Biochemist: The target is ribosomal silencing factor RsfS from Gammaproteobacteria: MTKLLTAAELKDLALASIEELKAQDITVLDVRGKASFTDFMIVASGTSDRHLKAMSNQIHIDAKAAGNPPLSTEGEDTRNWILVDLGDVIVHLMRPEVREMYEIEKLWRIGGNMRTSNHSA

The starting nanobody, numbered sequentially along its chain, is: QVQLVESGGGLVQAGDSLRLACAASGITFSDYAMGWFRQAPGKEREYIARISSDGSITYYADSVKGRYTISRDNAKNTAYLQMNSLKPEDTANYYCAAGIYAPYPGWERGYDYWGQGTQVTVSS

The two are predicted to dock like this:
Amino acid sequence: MTKLLTAAELKDLALASIEELKAQDITVLDVRGKASFTDFMIVASGTSDRHLKAMSNQIHIDAKAAGNPPLSTEGEDTRNWILVDLGDVIVHLMRPEVREMYEIEKLWRIGGNMRTSNHSA
Amino acid sequence: QVQLVESGGGLVQAGDSLRLACAASGITFSDYAMGWFRQAPGKEREYIARISSDGSITYYADSVKGRYTISRDNAKNTAYLQMNSLKPEDTANYYCAAGIYAPYPGWERGYDYWGQGTQVTVSS
Repeated sequence: MTKLLTAAELKDLALASIEELKAQDITVLDVRGKASFTDFMIVASGTSDRHLKAMSNQIHIDAKAAGNPPLSTEGEDTRNWILVDLGDVIVHLMRPEVREMYEIEKLWRIGGNMRTSNHSA
Repeated sequence: QVQLVESGGGLVQAGDSLRLACAASGITFSDYAMGWFRQAPGKEREYIARISSDGSITYYADSVKGRYTISRDNAKNTAYLQMNSLKPEDTANYYCAAGIYAPYPGWERGYDYWGQGTQVTVSS
């Protein structure tokens, strides 16, 4: 299957989607050579269950429009942690307390600390 | 070379208990979340349970909640699955898996390493 966007372009698209909706504490991890399942991981916080859902929906809309519809989405029913799997990019959308609890930050500390932006609150 | 080796499977009667172990080598075990999955013949692989790298957070699939307990011993590089009140429908090949991110509990693509499986057979 021919992919329309590079992994870096898909990462930038997903970032733009969540920045438009004012995602908080955005961390981008380049995991090429460290994880086998994807190239980039984005971790971002939201202020409410509705905010997480809105960001997930925006990623779906924008990724589909770019020819890269999500492969899957997890956690829509829990509303405190949503995972959007775009293939070469995965996006974790989390409440801040959940984010601290689930240890996602370990790769951020181990694999480098590139942060692209925080949203203007 | 990373290896995950499951053990403890076997043939048991309905209502019995079994304890599975997953011994890990070739990774820094305490950095990894661990999951257990199972696959019955002719069926898709099914998520069972997941435990965070430090052992403080566990998740269970509804099908086993209350009957199974996941645990880990980071000093021994081993994860465990205690299975109680076994039923014939629990018959499956059981796999452990390891992921360096605390992967979303049932999301198989988030697990980097998988064991070869251990067979559990529950007769009625």

Structural biologist: All structures and outcomes here are computed, and none has been confirmed by experiment.

Biochemist: What does the first step, Y101L+Y104F+R109W in the binder's CDR3, do?

Structural biologist: It scores far below the starting design. No reliable binding arrangement emerges, and the three substitutions can't be separated. Originally, Y101 rests on target F37, M41 and L107, while Y104 lies against target E74, G75, W81 and L83 and hydrogen-bonds to the G75 backbone. R109 forms a salt bridge with target D85.

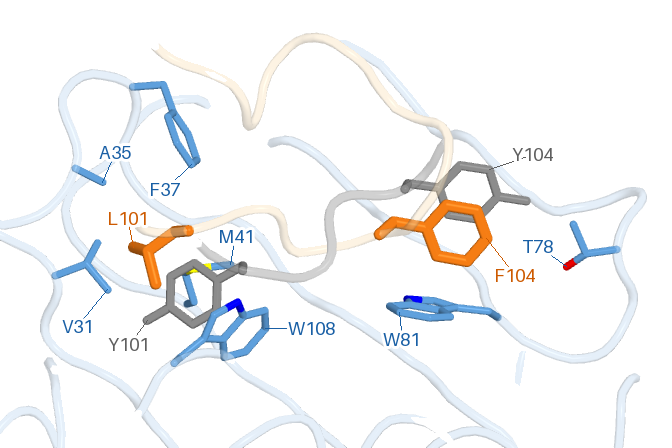
Y101L and Y104F near target F37, M41 and W81, with old side chains gray, new ones orange and target residues blue. The close-ups each come from a single predicted structure, whose polar contacts are dashed; the text counts only contacts that most of the models share.

Biochemist: What about S52N in CDR2?

Structural biologist: It is predicted to be harmless, with no real gain. Serine only grazes target E103 and asparagine finds no lasting partner, so little is at stake. The starting design stays.

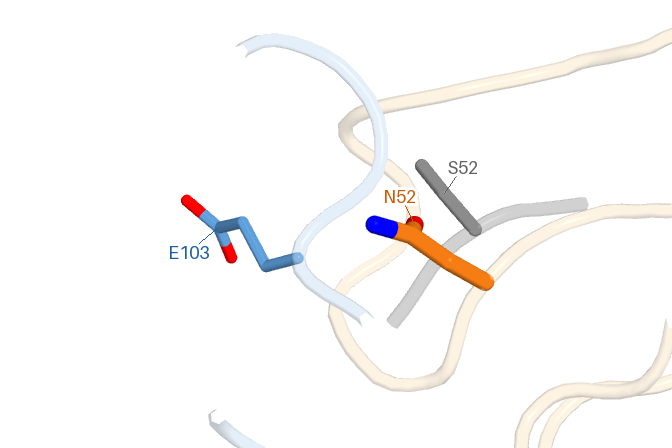
S52N beside target E103.

Biochemist: And S30G+Y59P+Y104W, with one substitution in each CDR?

Structural biologist: That is computed to be unfavorable. Position 30 loses its backbone hydrogen bond to target K106, though proline 59 still meets target Y102. Tryptophan covers the same patch as Y104 but hydrogen-bonds to the backbone of target W81 instead of G75. The binder also shifts, so the cause is unclear.

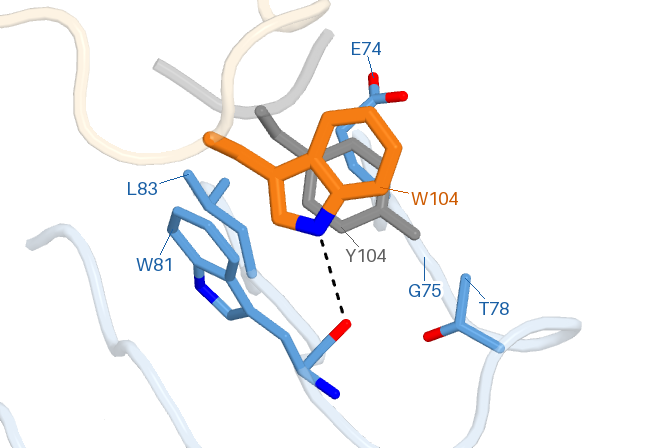
Y104W among target E74, G75, W81 and L83.

Biochemist: How does R109I fare alone?

Structural biologist: It is expected to be a much weaker binder, with no dependable placement on the target. Isoleucine can replace neither arginine's salt bridge to target D85 nor its hydrogen bonds to the backbone of target F37 and G87. This acidic spot probably needs a positive partner.

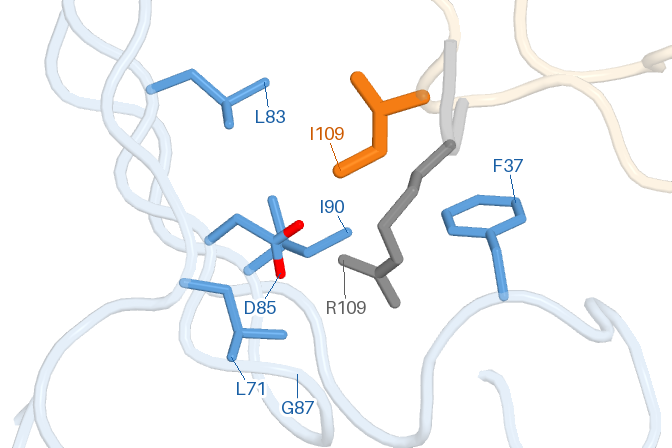
R109I near target F37, D85 and G87.

Biochemist: Next is Y101R+Y104D+G110N, all in CDR3.

Structural biologist: It is far inferior by the score, and the complex is again uncertain. Charges replace two rings that cover largely greasy surface, and the aspartate could be repelled by target E74. Both are plausible costs, but G110N may contribute too.

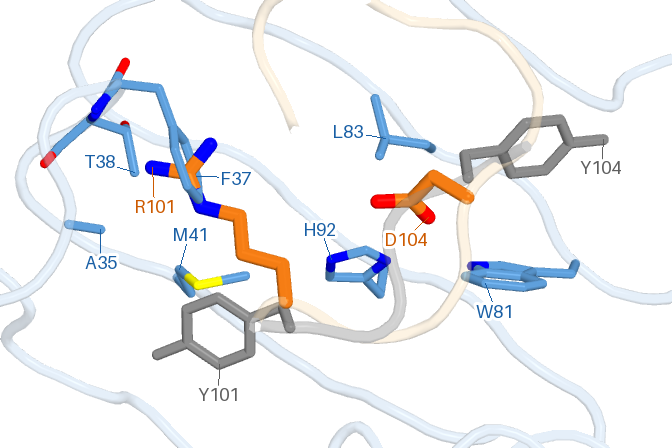
Y101R and Y104D, laid onto the earlier design's pose, near target F37, M41, W81 and L83.

Biochemist: What happens with I57V+P103V+R109K, spanning CDR2 and CDR3?

Structural biologist: The combination is predicted to be helpful and becomes the best design so far. Where proline just brushed target W81, valine 103 nestles against target I104, L107 and W108. Lysine 109 preserves the salt bridge to target D85, and valine 57 keeps target Y102 while giving up M101. The added hydrophobic contact may help, but the binder repositions and no substitution earns sole credit.

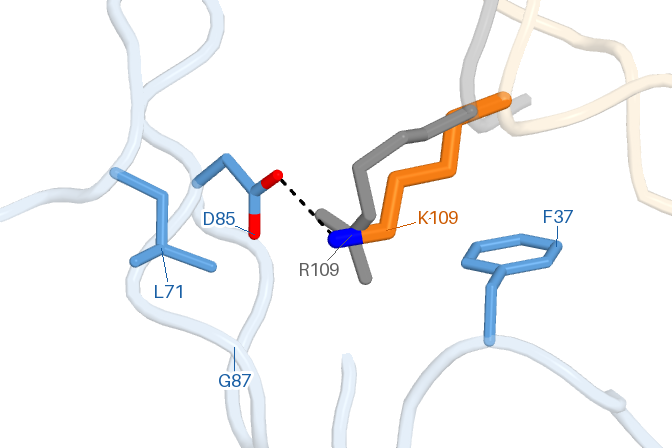
R109K near target F37, L71 and D85.

Biochemist: On that new background, what does T28E in CDR1 do?

Structural biologist: It scores about level and isn't kept. Neither side chain holds on to the target. A hydrogen bond appears between binder S56 and target K106, without evident benefit.

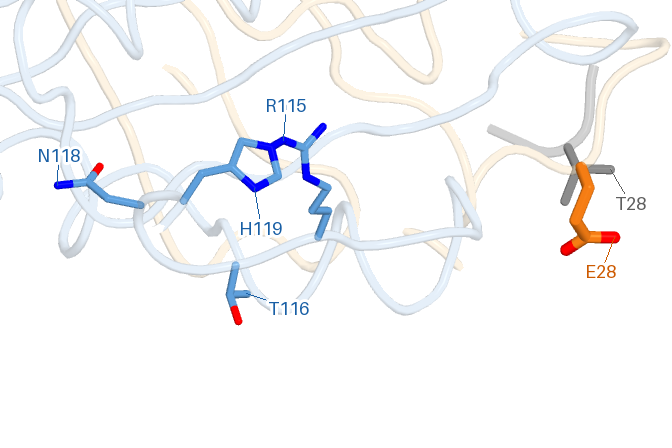
T28E with target R115, T116, N118 and H119.

Biochemist: And Y59E+W107Y, in CDR2 and CDR3?

Structural biologist: This pair is expected to give a stronger binder, and both carry forward. Glutamate 59 still leans on target Y102. Tyrosine 107 retains tryptophan's contacts with target F37, L83, D85 and I90, lets go of E74, and adds a hydrogen bond to D85. A ring tipped with a hydroxyl seems suited to a hydrophobic patch bordered by an acid, though either substitution could supply the gain.

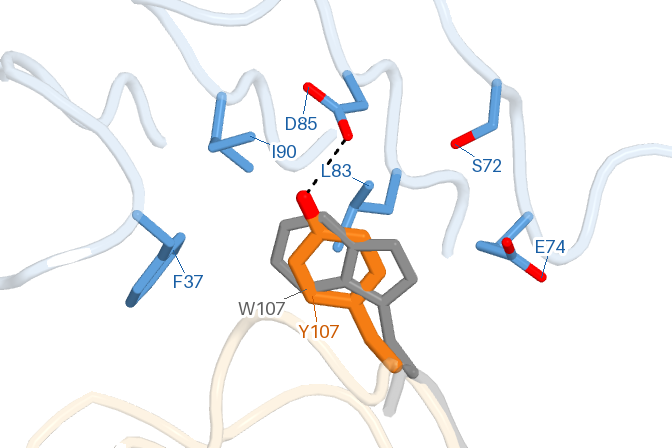
W107Y among target F37, L83, D85 and I90.

Biochemist: What comes of Y104A?

Structural biologist: It is predicted to be very harmful, leaving no trustworthy pose. The tyrosine sits against target E74, W81 and L83 and hydrogen-bonds to the backbone of target G75 and W81. Alanine removes both ring and hydroxyl, and since nothing else changes, this points to Y104 as an anchor.

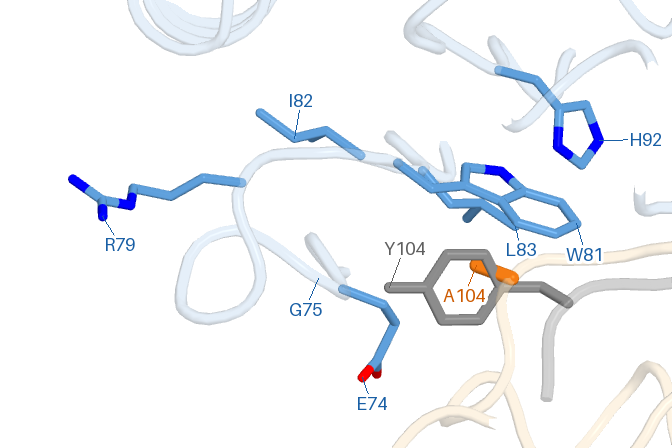
Y104A near target E74, G75, W81 and L83.

Biochemist: How about I100V+D112S, near the two ends of CDR3?

Structural biologist: They score below the best design so far. Valine still reaches target I110, but serine drops the aspartate's hydrogen bond to target S36. The salt bridge from binder D54 to target K106 also disappears. The lost polar contacts may explain it, although neither substitution is isolated.

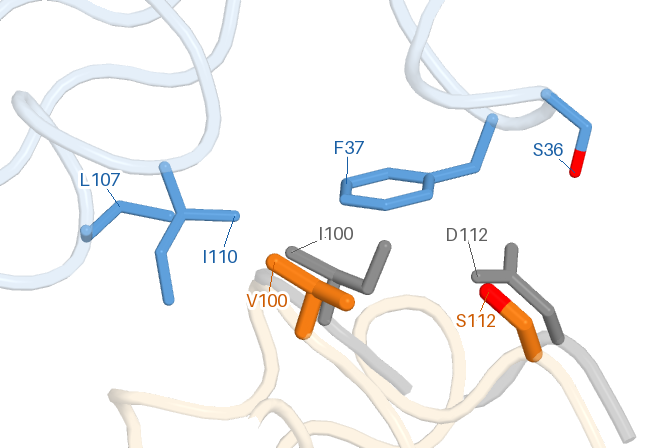
I100V and D112S near target S36, F37, L107 and I110.

Biochemist: And V57R in CDR2?

Structural biologist: It is inferior by the score. Arginine touches target Y102 as valine does, and binder Y107 regains target E74, so the contacts don't account for the decline.

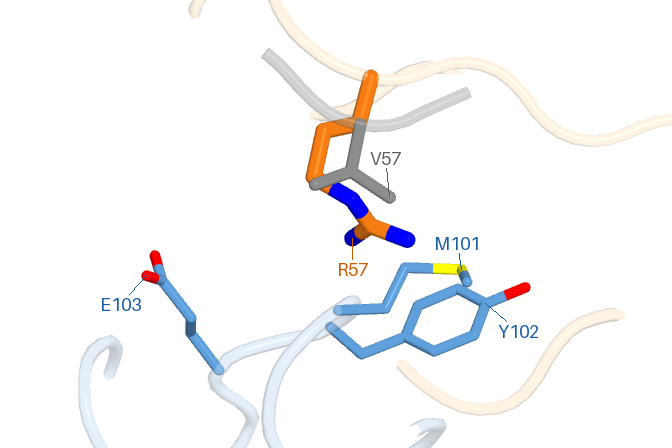
V57R beside target M101, Y102 and E103.

Biochemist: What does S52N do on the present background?

Structural biologist: This time it is computed to be favorable, and it is kept. Serine has no stable contact, whereas asparagine lightly touches target E103 and K106. Meanwhile binder Y107 picks up target E74 and eases away from D85 and I90. Those changes are a thin explanation, but the contrast with the earlier step suggests that a substitution's value depends on its background.

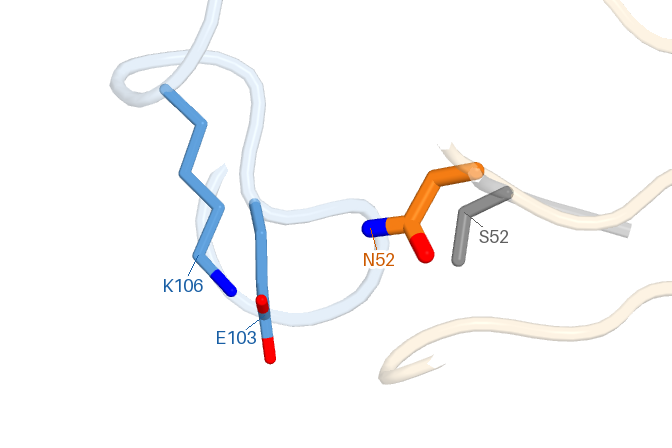
S52N near target E103 and K106.

Biochemist: What about D31L in CDR1?

Structural biologist: That variant is expected to be a weaker binder. Leucine might seem a natural partner for target I110, yet it only skims the residue that aspartate sits against. Binder Y107 recovers its packing on target D85, which apparently doesn't compensate.

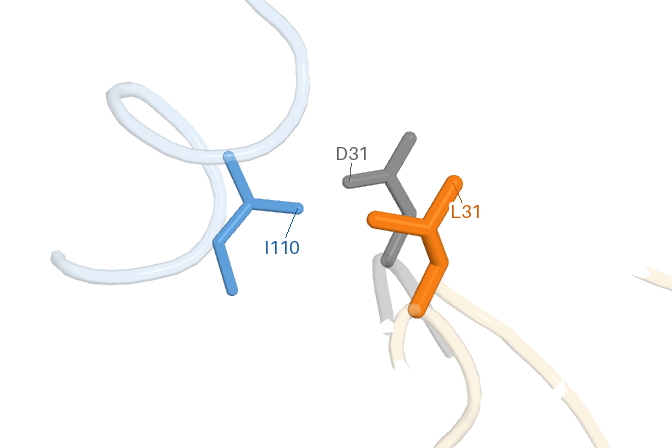
D31L beside target I110.

Biochemist: And G110S in CDR3?

Structural biologist: It is superior by the score and joins the best design so far. Glycine hardly reaches target F37, while serine settles against the ring. The small side chain probably fills a gap, and it may also make the loop less flexible.

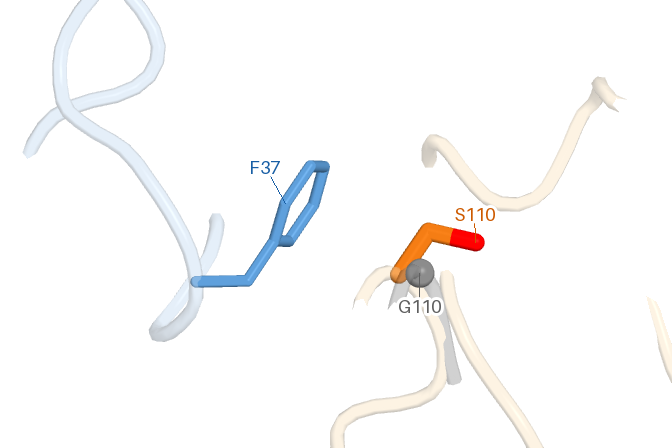
G110S beside target F37.

Biochemist: What does S110Y do at that same position?

Structural biologist: It scores far below the serine version. Tyrosine extends beyond target F37 to M41, L83, I90 and H92, hydrogen-bonding to H92. But binder I100 leaves target I110, binder P105 leaves target Y102, and binder D112 loses its bond to the backbone of target S36. The big ring seems to win its contacts by displacing the rest of the loop.

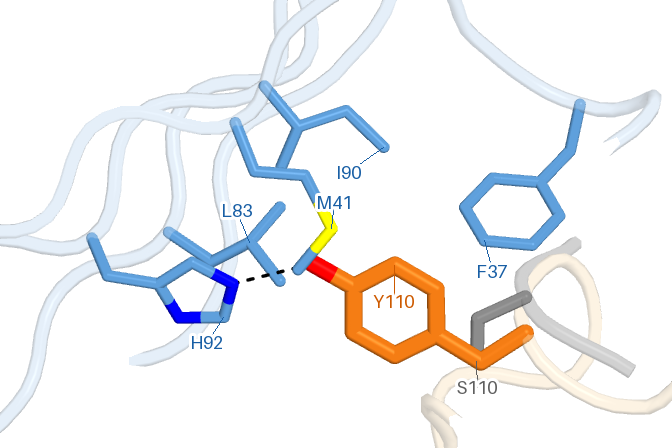
S110Y among target F37, M41, L83, I90 and H92.

Biochemist: How does V57F+Y104F+S110P fare?

Structural biologist: It is predicted to be harmful. Phenylalanine 104 keeps the ring packing but, lacking a hydroxyl, loses the bonds to the backbone of target G75 and W81. Phenylalanine 57 trades target E103 for M101, and proline 110 stays on target F37. Binder S56 also loses its hydrogen bond to target E103, and binder I100 its contact with target I110, so the cost may be shared.

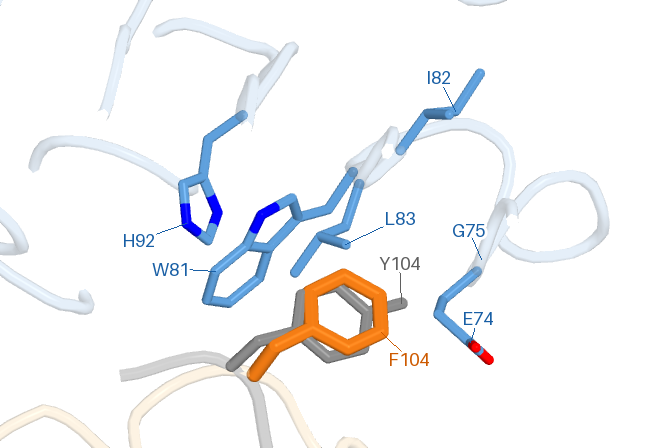
Y104F near target E74, G75, W81 and L83.

Biochemist: And R50T, at the base of CDR2?

Structural biologist: It is computed to be strongly unfavorable. Arginine makes only glancing contact with target Y102, and threonine makes none that lasts. Yet three binder neighbors lose partners: S56 parts from target K106, V57 from target E103 and E59 from target Y102. R50 probably helps hold CDR2 in place.

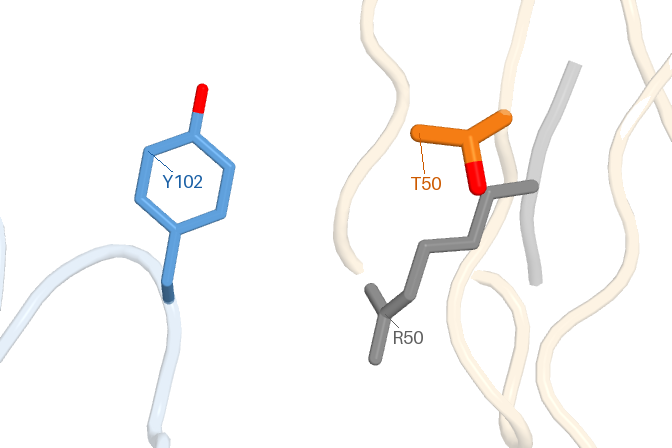
R50T beside target Y102.

Biochemist: Which design is best overall?

Structural biologist: The one carrying S52N+I57V+Y59E+P103V+W107Y+K109 and S110, the last two from R109K and G110S. It scores far above the start and has a confidently predicted interface: QVQLVESGGGLVQAGDSLRLACAASGITFSDYAMGWFRQAPGKEREYIARINSDGSVTEYADSVKGRYTISRDNAKNTAYLQMNSLKPEDTANYYCAAGIYAVYPGYEKSYDYWGQGTQVTVSS

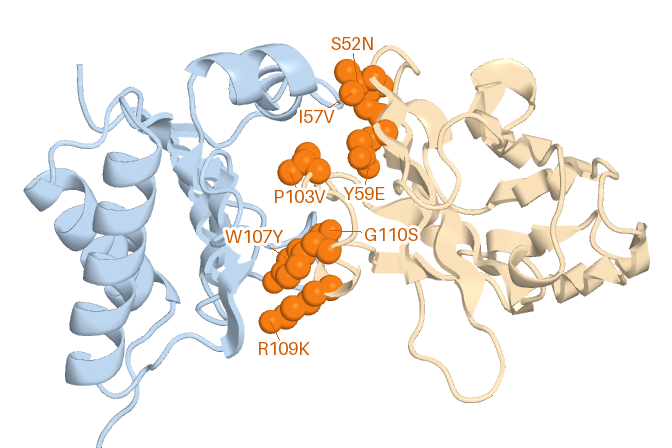
The whole final complex, with the target pale blue, the binder pale orange and side chains that differ from the start as orange spheres.

Biochemist: So what does this target want from a binder?

Structural biologist: The predictions favor a CDR3 that covers hydrophobic surface and satisfies its polar edges. Binder Y101 lies on target F37, M41 and L107, and V103 on target I104 and L107. Binder Y104 covers target W81 and L83 while bonding to the backbone, and Y107 covers target L83 and I90 while bonding to D85. The clearest preferences are for a large ring at binder position 104, ideally tyrosine, a positive charge at 109 facing target D85, and a small residue such as serine at 110 against target F37.

Around that core, the favored design keeps binder D31 and I100 on target I110, and D112 bonded to target S36. In CDR2, R50 appears to brace the loop, compact V57 meets target Y102, and polar N52, D54 and S56 face target E103 and K106.

The predictions argue against trimming binder Y104 or R50, putting hydrophobic residues at 109 or leucine at 31, and adding bulk at 57 or 110. Extra contacts at one position are a poor bargain when they cost the neighbors theirs.